# A nanobody against a group II intron maturase domain

A tryptophan is the landmark of this site, lying among helical leucine, valine and phenylalanine side chains, with lysines and an asparagine nearby and a loop to one side. The target is a group II intron maturase-specific domain-containing protein from Pseudomonadota, possibly a single domain of it. The binder is a 117-residue nanobody. Structures and outcomes here are computed, so every binding effect is a prediction.

Target sequence: MRLKLKNVNEWARLVRNKYSLSYIWELFCAKLEGHIRYFGVSFNIERVKVFVNKAVLTLFKWLNRRSQRKSFNWEQFSLFIGKNPLPKIKVHHPLF

Starting nanobody: QVQLQESGGGLVQPGGSLRLSCAASGSTISDYFVGWYRQAPGKQREPVAISSYDDYTYYAEPVKGRFTISRDNAQNKVYLQMNSLKPEDTAVYYCWLFDAAYSSQSWGQGTQVTVSS

The two are predicted to dock like this:
Amino acid sequence: MRLKLKNVNEWARLVRNKYSLSYIWELFCAKLEGHIRYFGVSFNIERVKVFVNKAVLTLFKWLNRRSQRKSFNWEQFSLFIGKNPLPKIKVHHPLF
Amino acid sequence: QVQLQESGGGLVQPGGSLRLSCAASGSTISDYFVGWYRQAPGKQREPVAISSYDDYTYYAEPVKGRFTISRDNAQNKVYLQMNSLKPEDTAVYYCWLFDAAYSSQSWGQGTQVTVSS
Repeated sequence: MRLKLKNVNEWARLVRNKYSLSYIWELFCAKLEGHIRYFGVSFNIERVKVFVNKAVLTLFKWLNRRSQRKSFNWEQFSLFIGKNPLPKIKVHHPLF
Repeated sequence: QVQLQESGGGLVQPGGSLRLSCAASGSTISDYFVGWYRQAPGKQREPVAISSYDDYTYYAEPVKGRFTISRDNAQNKVYLQMNSLKPEDTAVYYCWLFDAAYSSQSWGQGTQVTVSS
């Protein structure tokens, strides 16, 4: 299934209160890895970068709004990302 | 690579207002976190206001109700309207952009804001 920002938004809204930050991040990175592998050819690399940035912003929005768990601000989130890096964006050539 | 250039700083009396502007080039701001940090002498750089494409805004507690961040995506600019300024707002203000894809930050050179009688 092709990952879209609408699906990321709906997923993040639903899971923000169900799981720990660490587990949500693990699932999120797996979703991004699949997207990067599917679209990660040289002519798409800039579109993939834009998608990843928008997806991260979307997830942070919902983590900042956790009603049943401690939400956190941008400073806390940026420290977390530094310790738990996203999958690398690299060119994949499934046609070769 | 994003380049950021601030303007609009200066000297102002307590209770006064300033509007900071940041021009971005090299990439569009519409897809990223953008905003403003500040650094007072002898202190660490701290976030002031952050905006995203999805109308998310963050304001540090000391500035809530007094500062407003806004974007002009067509001109690729970010603004900070600062009202009811206090001496404790004195700092160098930096425009900032976060590229989550590479966990990297871009900074402007800073603009000085001084609030004093």

Numbering runs sequentially along each chain and follows no antibody scheme. At the outset, the binder's CDR1, CDR2 and framework gather around the target's Leu57, Phe60 and Trp74, while CDR3 reaches from Trp74 to Lys49 and Asn53. All mutations are in the binder. Each variant is made from and compared with the reference, the best design so far.

Variant 1. With p.Tyr32Ile + p.Ser52Asn, predicted affinity is about unchanged. In CDR1, Tyr32 only grazes target Asn53, and isoleucine brushes both that residue and Lys49. In CDR2, asparagine rests against target Leu57 as serine does. Binder Asp99 gains a salt bridge to target Lys49, without evident benefit, and the reference stays.

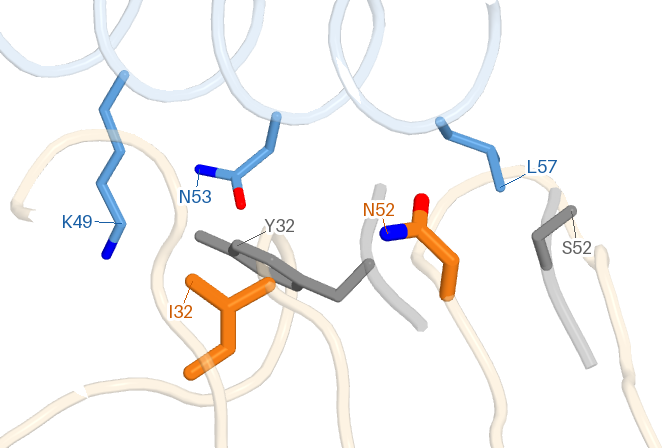
Mutations p.Tyr32Ile + p.Ser52Asn near target Lys49, Asn53 and Leu57, with old side chains gray, new ones orange and target residues blue. These views use one predicted model apiece and draw its polar contacts as dashes; the description keeps to bonds found in a majority of the models.

Variant 2. The pair p.Tyr32Lys + p.Ser52Thr ranks about level with the reference. Lysine remains on the fringe of target Asn53, and threonine keeps the contact with target Leu57. Both positions appear to allow some variety, but neither mutation is adopted.

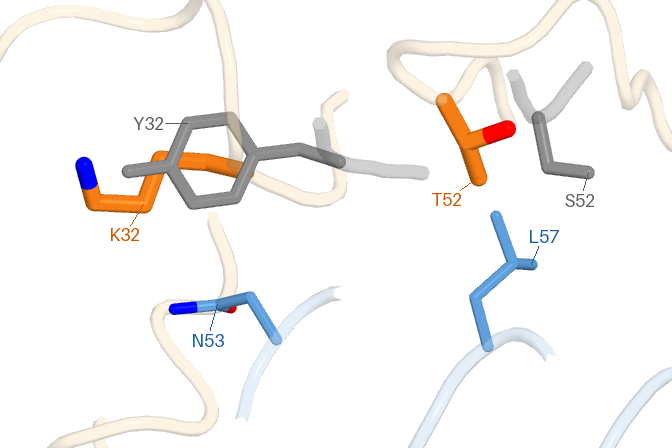
Mutations p.Tyr32Lys + p.Ser52Thr beside target Asn53 and Leu57.

Variant 3. Carrying p.Ala100Val + p.Ala101Gly, the nanobody is predicted to bind worse. In the reference CDR3, Ala100 lies against target Asn53 and Val56, with a backbone hydrogen bond to Asn53, and Ala101 touches target Val52. The variant cannot be placed reliably. A branched valine may crowd the helix, or glycine may loosen the loop.

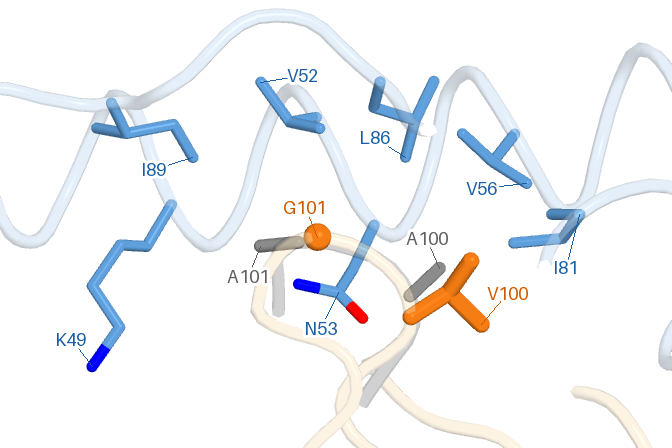
Mutations p.Ala100Val + p.Ala101Gly among target Val52, Asn53, Val56 and Ile89.

Variant 4. The combination p.Tyr32Asn + p.Tyr56Asn is less likely to bind, by the model. Tyr56 in CDR2 normally leans on target Phe60, an aromatic pairing that a small amide cannot reproduce. That loss is a plausible cause, given the marginal contact at binder position 32, but the mutations are not separated and the variant's pose is uncertain.

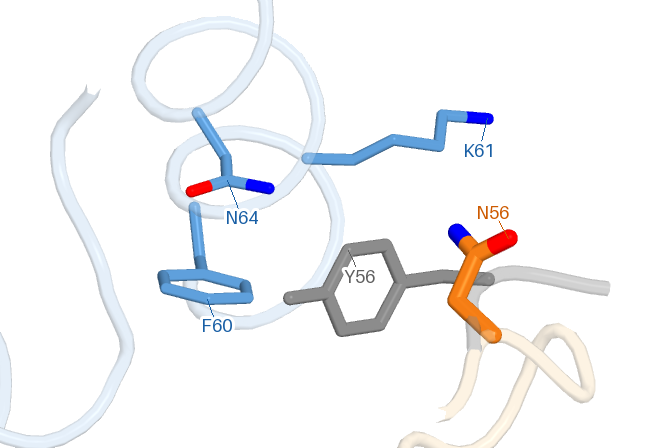
Mutation p.Tyr56Asn near target Phe60, Lys61 and Asn64.

Variant 5. For p.Phe33Val + p.Asp54Gln, predicted affinity is lower. Phe33 in CDR1 spans target Leu57 and Trp74, whereas Asp54 in CDR2 has no consistent partner. No dependable complex emerges. Valine may be too short to cover that hydrophobic surface, although removing the aspartate's charge could also matter.

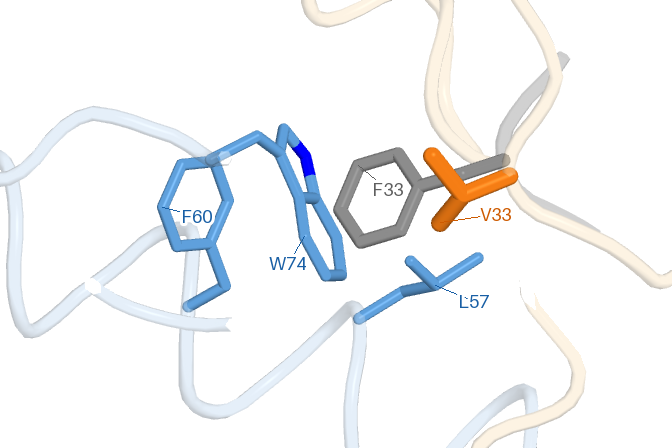
Mutation p.Phe33Val facing target Leu57, Phe60 and Trp74.

Variant 6. The variant p.Tyr56Phe + p.Ala100Leu ranks worse. Phenylalanine retains the ring that meets target Phe60, while leucine adds bulk where the binder's backbone bonds to target Asn53. As in variant 3, enlarging Ala100 accompanies an unresolved pose. This hints at limited room, though each case includes a second mutation.

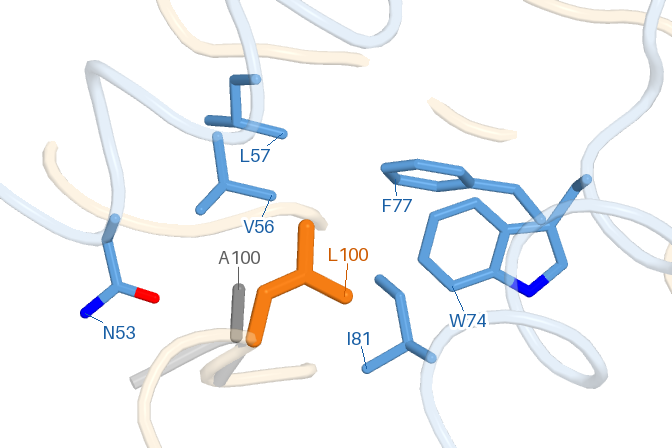
Mutation p.Ala100Leu among target Asn53, Val56, Leu57 and Trp74.

Variant 7. With p.Tyr53Ile + p.Tyr102His, the design is predicted to bind worse. In the reference, Tyr53 of CDR2 lies along target Lys54, and Tyr102 of CDR3 both touches and hydrogen-bonds to target Lys49. Tyrosine rings can cover a lysine's hydrocarbon stem, but without a trustworthy pose it is unclear which replacement is costly.

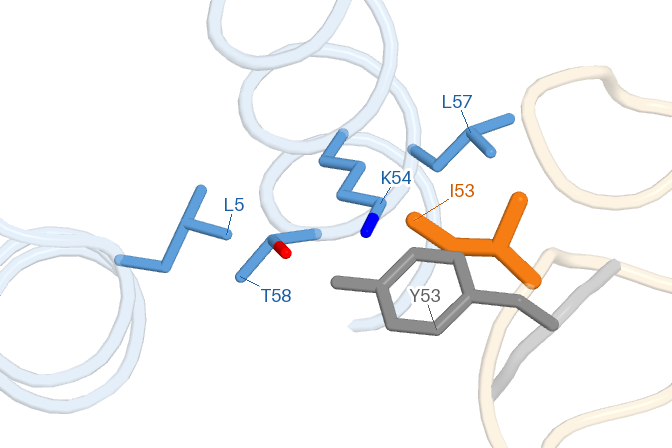
Mutation p.Tyr53Ile near target Lys54, Leu57 and Thr58.

Variant 8. The single mutation p.Tyr58Phe leaves predicted affinity much the same. This CDR2 tyrosine just reaches target Asn73, and phenylalanine has no lasting contact, while binder Tyr102 picks up target Ile89. The hydroxyl seems to contribute little in this setting. The starting design remains the reference.

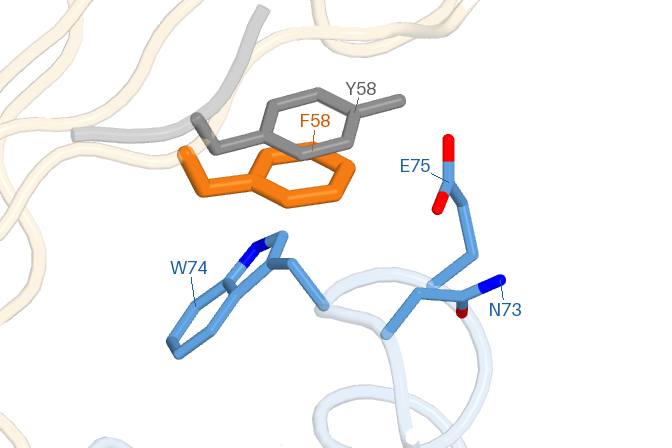
Mutation p.Tyr58Phe beside target Asn73, Trp74 and Glu75.

Variant 9. By the model, p.Phe33Trp + p.Asp99Pro is less likely to bind. Tryptophan puts a larger ring where Phe33 meets target Leu57 and Trp74. Proline removes the side chain of Asp99, which hydrogen-bonds to target Asn53, and constrains the CDR3 backbone. Either could explain why no convincing arrangement is found.

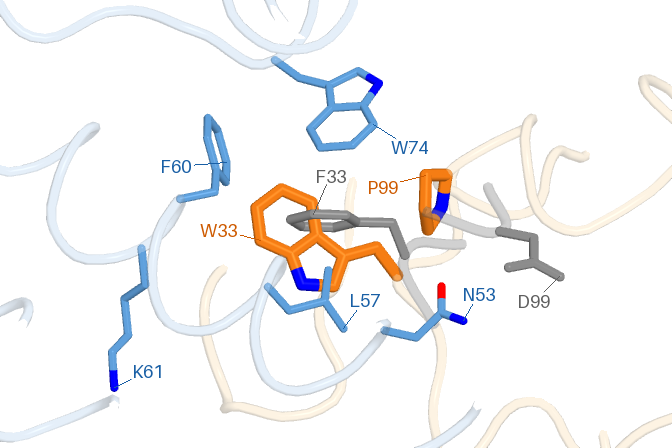
Mutations p.Phe33Trp + p.Asp99Pro, laid onto the reference pose, near target Asn53, Leu57 and Trp74.

Variant 10. The pair p.Tyr56Trp + p.Ser103Asp is predicted to bind better. Where Tyr56 meets target Phe60, the broader indole also covers Leu57 and Lys61. Position 103 in CDR3 skims target Ile81 before and after. Binder Tyr58 gains contact with target Asn73 and a hydrogen bond to the Trp74 backbone, and binder Tyr102 reaches target Ile89. Wider hydrophobic coverage is a reasonable explanation, though the aspartate may share the credit. Both mutations enter the new reference.

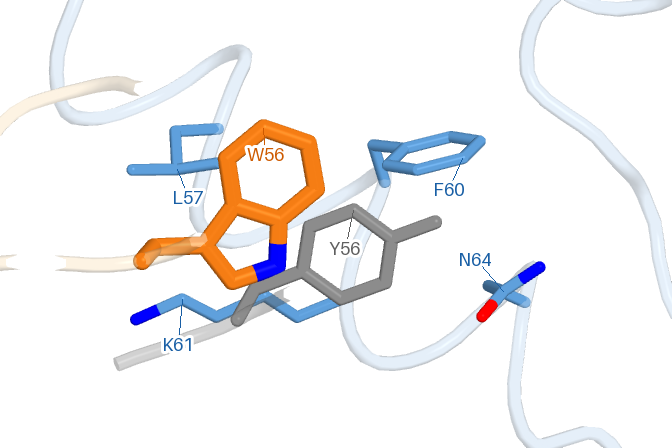
Mutation p.Tyr56Trp against target Leu57, Phe60 and Lys61.

Variant 11. Predicted affinity is far lower with p.Ser52Gly + p.Asp99Tyr. Glycine removes the side chain touching target Leu57. Tyrosine puts a bulky neutral ring in place of a carboxylate that lies beside target Lys49 and hydrogen-bonds to Asn53. The complex is too uncertain to reveal any new contacts.

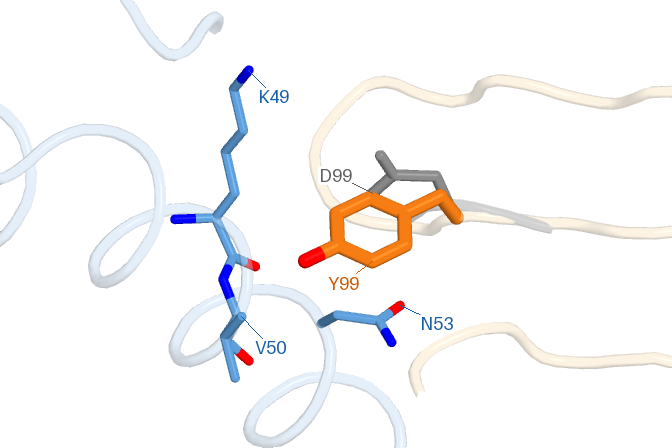
Mutation p.Asp99Tyr near target Lys49, Val50 and Asn53.

Variant 12. On its own, p.Ser52Gly ranks worse. Contact with target Leu57 dwindles, binder Pro47 leaves target Trp74, and binder Tyr58 leaves target Phe60 and Asn73. A new hydrogen bond from binder Tyr53 to target Thr58 does not compensate. A small side chain may help seat CDR2, consistent with the tolerance of asparagine and threonine. The steeper fall in variant 11 suggests that replacing Asp99 carries its own cost.

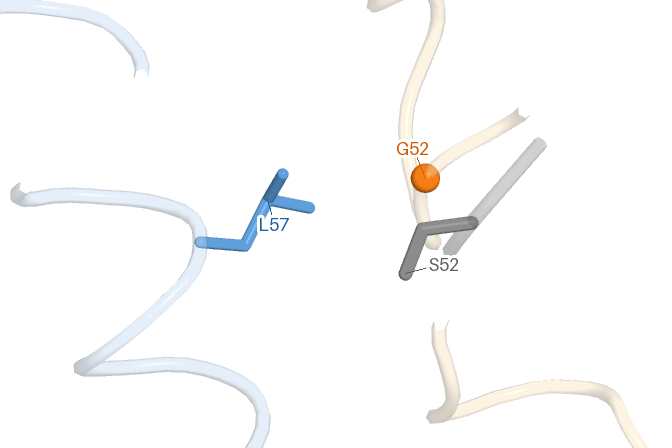
Mutation p.Ser52Gly beside target Leu57.

Variant 13. With p.Ala101Trp, the nanobody is predicted to bind worse. Alanine touches target Lys49 and Val52, and tryptophan adds Ile45, Val48 and Ile89. Binder Phe33 also gains target Phe60, and binder Tyr102 exchanges contact with target Ile89 for a hydrogen bond to Lys49. However, binder Trp56 loses target Leu57, and binder Tyr58 loses its bond to the target Trp74 backbone. The large ring may gain local contact by shifting the rest of the interface.

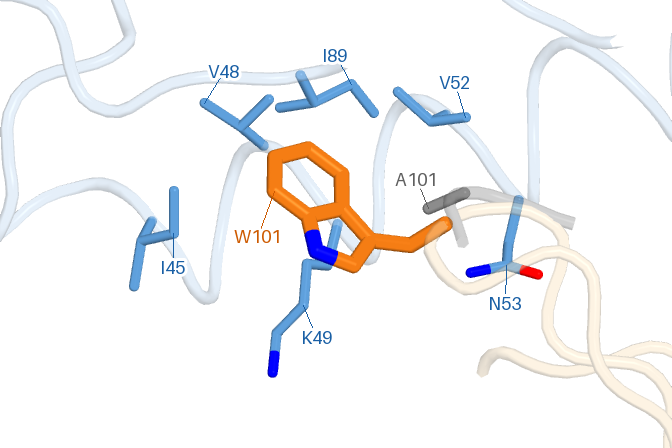
Mutation p.Ala101Trp among target Ile45, Val48, Lys49, Val52 and Ile89.

Variant 14. The mutation p.Trp56Gly makes binding far less likely, by the model. It strips away the ring covering target Leu57, Phe60 and Lys61, and no credible pose remains. As a lone change, it supports the view that this side chain is an anchor.

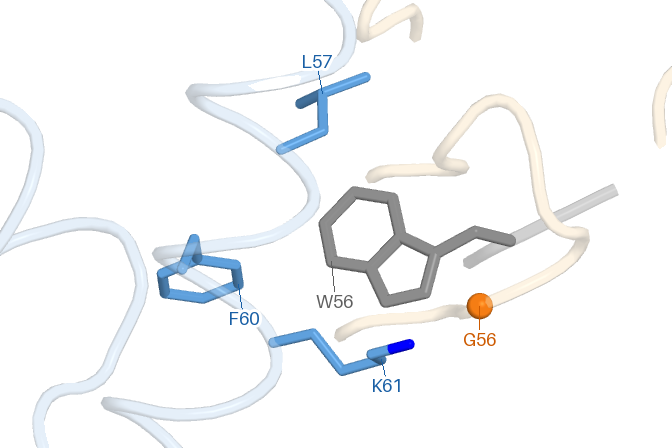
Mutation p.Trp56Gly opposite target Leu57, Phe60 and Lys61.

Variant 15. For p.Tyr102Trp, predicted affinity is lower. Tryptophan keeps tyrosine's contacts with target Lys49 and Ile89 and adds Ile45, while binder Tyr58 slips off target Phe60. The contacts do not fully explain the result, but again a larger CDR3 side chain reaches Ile45 without benefit.

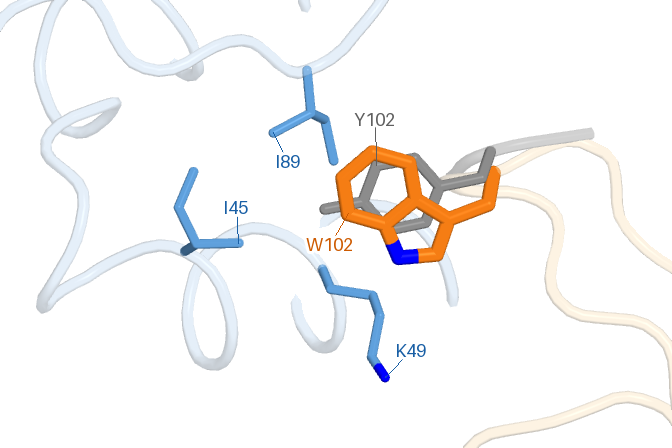
Mutation p.Tyr102Trp near target Ile45, Lys49 and Ile89.

Variant 16. The variant p.Tyr32Leu ranks better. In the current reference, Tyr32 hydrogen-bonds to target Lys49 and rests on both it and Asn53, whereas leucine touches them only lightly. Lys49 instead gains a hydrogen bond with binder Ser27 and a salt bridge with binder Asp99, and binder Ala101 forms a backbone-to-backbone hydrogen bond with target Ile89. Binder Tyr58 loses its links to target Phe60, Asn73 and the Trp74 backbone. Leucine may let the loops settle around the lysine, although the isoleucine and lysine tried earlier, in pairs on the starting design, bring no gain. This becomes the reference.

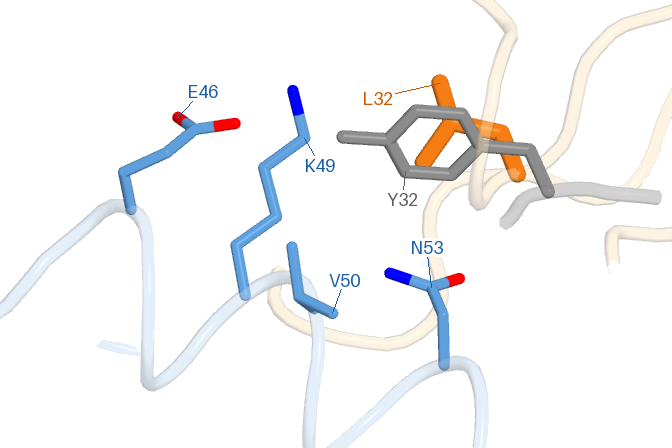
Mutation p.Tyr32Leu near target Glu46, Lys49, Val50 and Asn53.

Variant 17. With p.Phe33Ile, the design is predicted to bind far worse. The reference's phenyl ring joins target Val56, Leu57 and Trp74, and the variant has no well-defined placement. Since isoleucine is also hydrophobic, the ring's flat shape and reach probably matter, which fits the earlier result with valine.

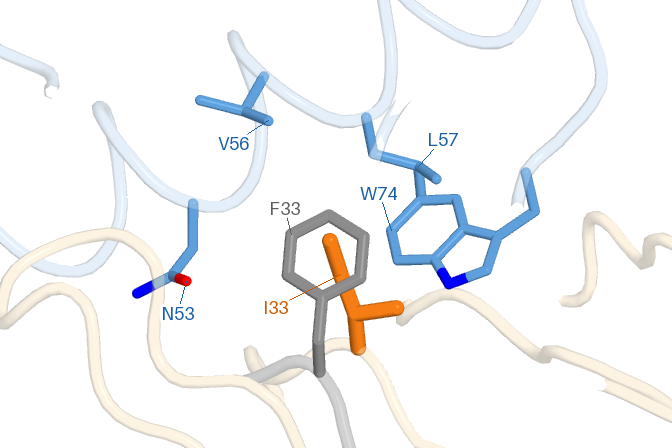
Mutation p.Phe33Ile among target Asn53, Val56, Leu57 and Trp74.

Variant 18. The combination p.Ser52Asp + p.Phe98Thr ranks far worse. Aspartate brings a charge next to the nonpolar target Leu57, and threonine removes the CDR3 ring that rests on target Ile81. Both changes could weaken hydrophobic packing, but their shares are unknown and the docking is unreliable.

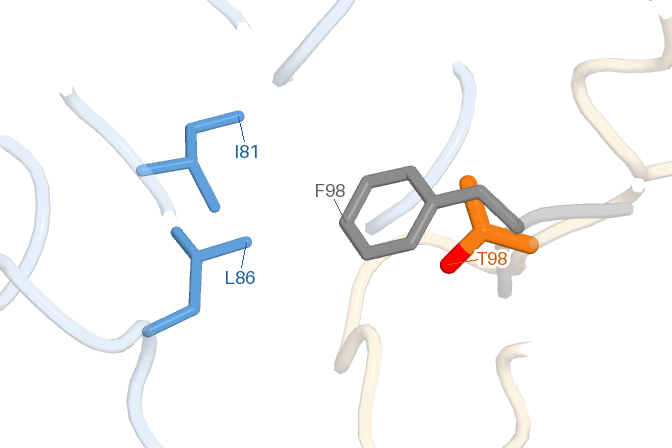
Mutation p.Phe98Thr, laid onto the reference pose, near target Ile81 and Leu86.

Variant 19. Predicted affinity is higher with p.Ile50Val + p.Tyr53Ala, both in CDR2. Valine preserves the contact with target Trp74, while alanine keeps target Lys54 but gives up Leu57. Binder Asp54 moves its salt bridge from target Lys61 to Lys54. New hydrogen bonds link binder Tyr37 to target Ser78 and binder Asp103 to the target Leu86 backbone. Less bulk may allow a closer fit, though neither mutation is tested alone. Both are carried forward.

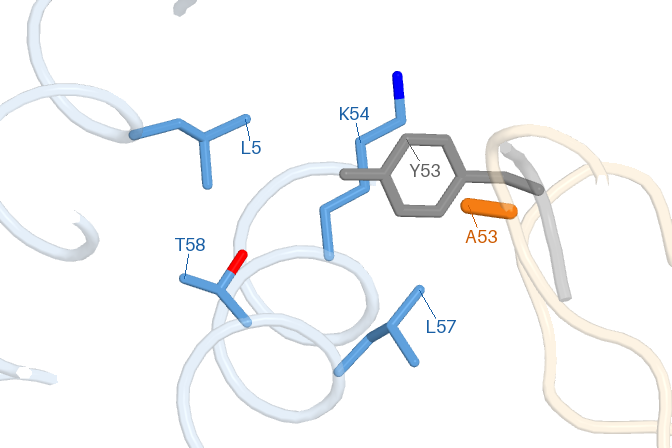
Mutation p.Tyr53Ala near target Lys54, Leu57 and Thr58.

The best design overall is variant 19, carrying p.Tyr32Leu + p.Ile50Val + p.Tyr53Ala + p.Tyr56Trp + p.Ser103Asp. It ranks far better than the start, and its modelled interface is moderately confident.

Final nanobody: QVQLQESGGGLVQPGGSLRLSCAASGSTISDLFVGWYRQAPGKQREPVAVSSADDWTYYAEPVKGRFTISRDNAQNKVYLQMNSLKPEDTAVYYCWLFDAAYDSQSWGQGTQVTVSS

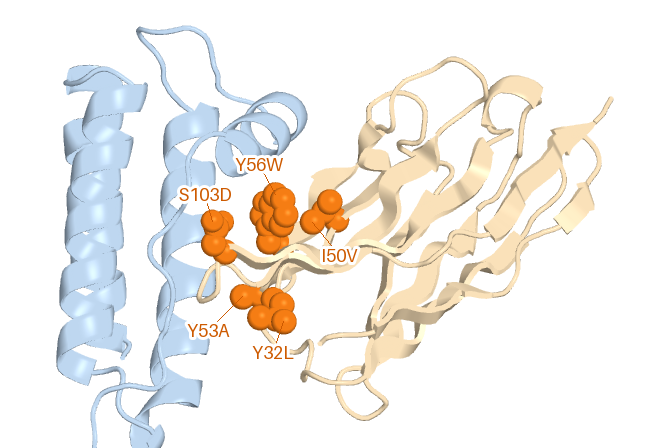
The final complex, with the target pale blue, the binder pale orange and side chains that differ from the start as orange spheres.

The predictions favor aromatic coverage of the target's Val56, Leu57, Phe60 and Trp74, chiefly by binder Phe33 and Trp56. Binder Pro47, Val50, Tyr58 and Trp96 complete the surroundings of Trp74, and Phe98 covers target Ile81. Around this core they favor polar partners: binder Ser27 and Asp99 for target Lys49, Asp99 and the Ala100 backbone for target Asn53, Asp54 for target Lys54, and Asp103 for the backbone of the target's loop.

Elsewhere in the binder, they favor modest size: leucine at 32, a small neutral side chain at 52, alanines at 100 and 101 and, on paired evidence, valine at 50 with alanine at 53. They weigh against losing the ring at 33 or 56, glycine at 52, tryptophan at 101 or 102 and, less certainly, replacing Asp99 or enlarging Ala100.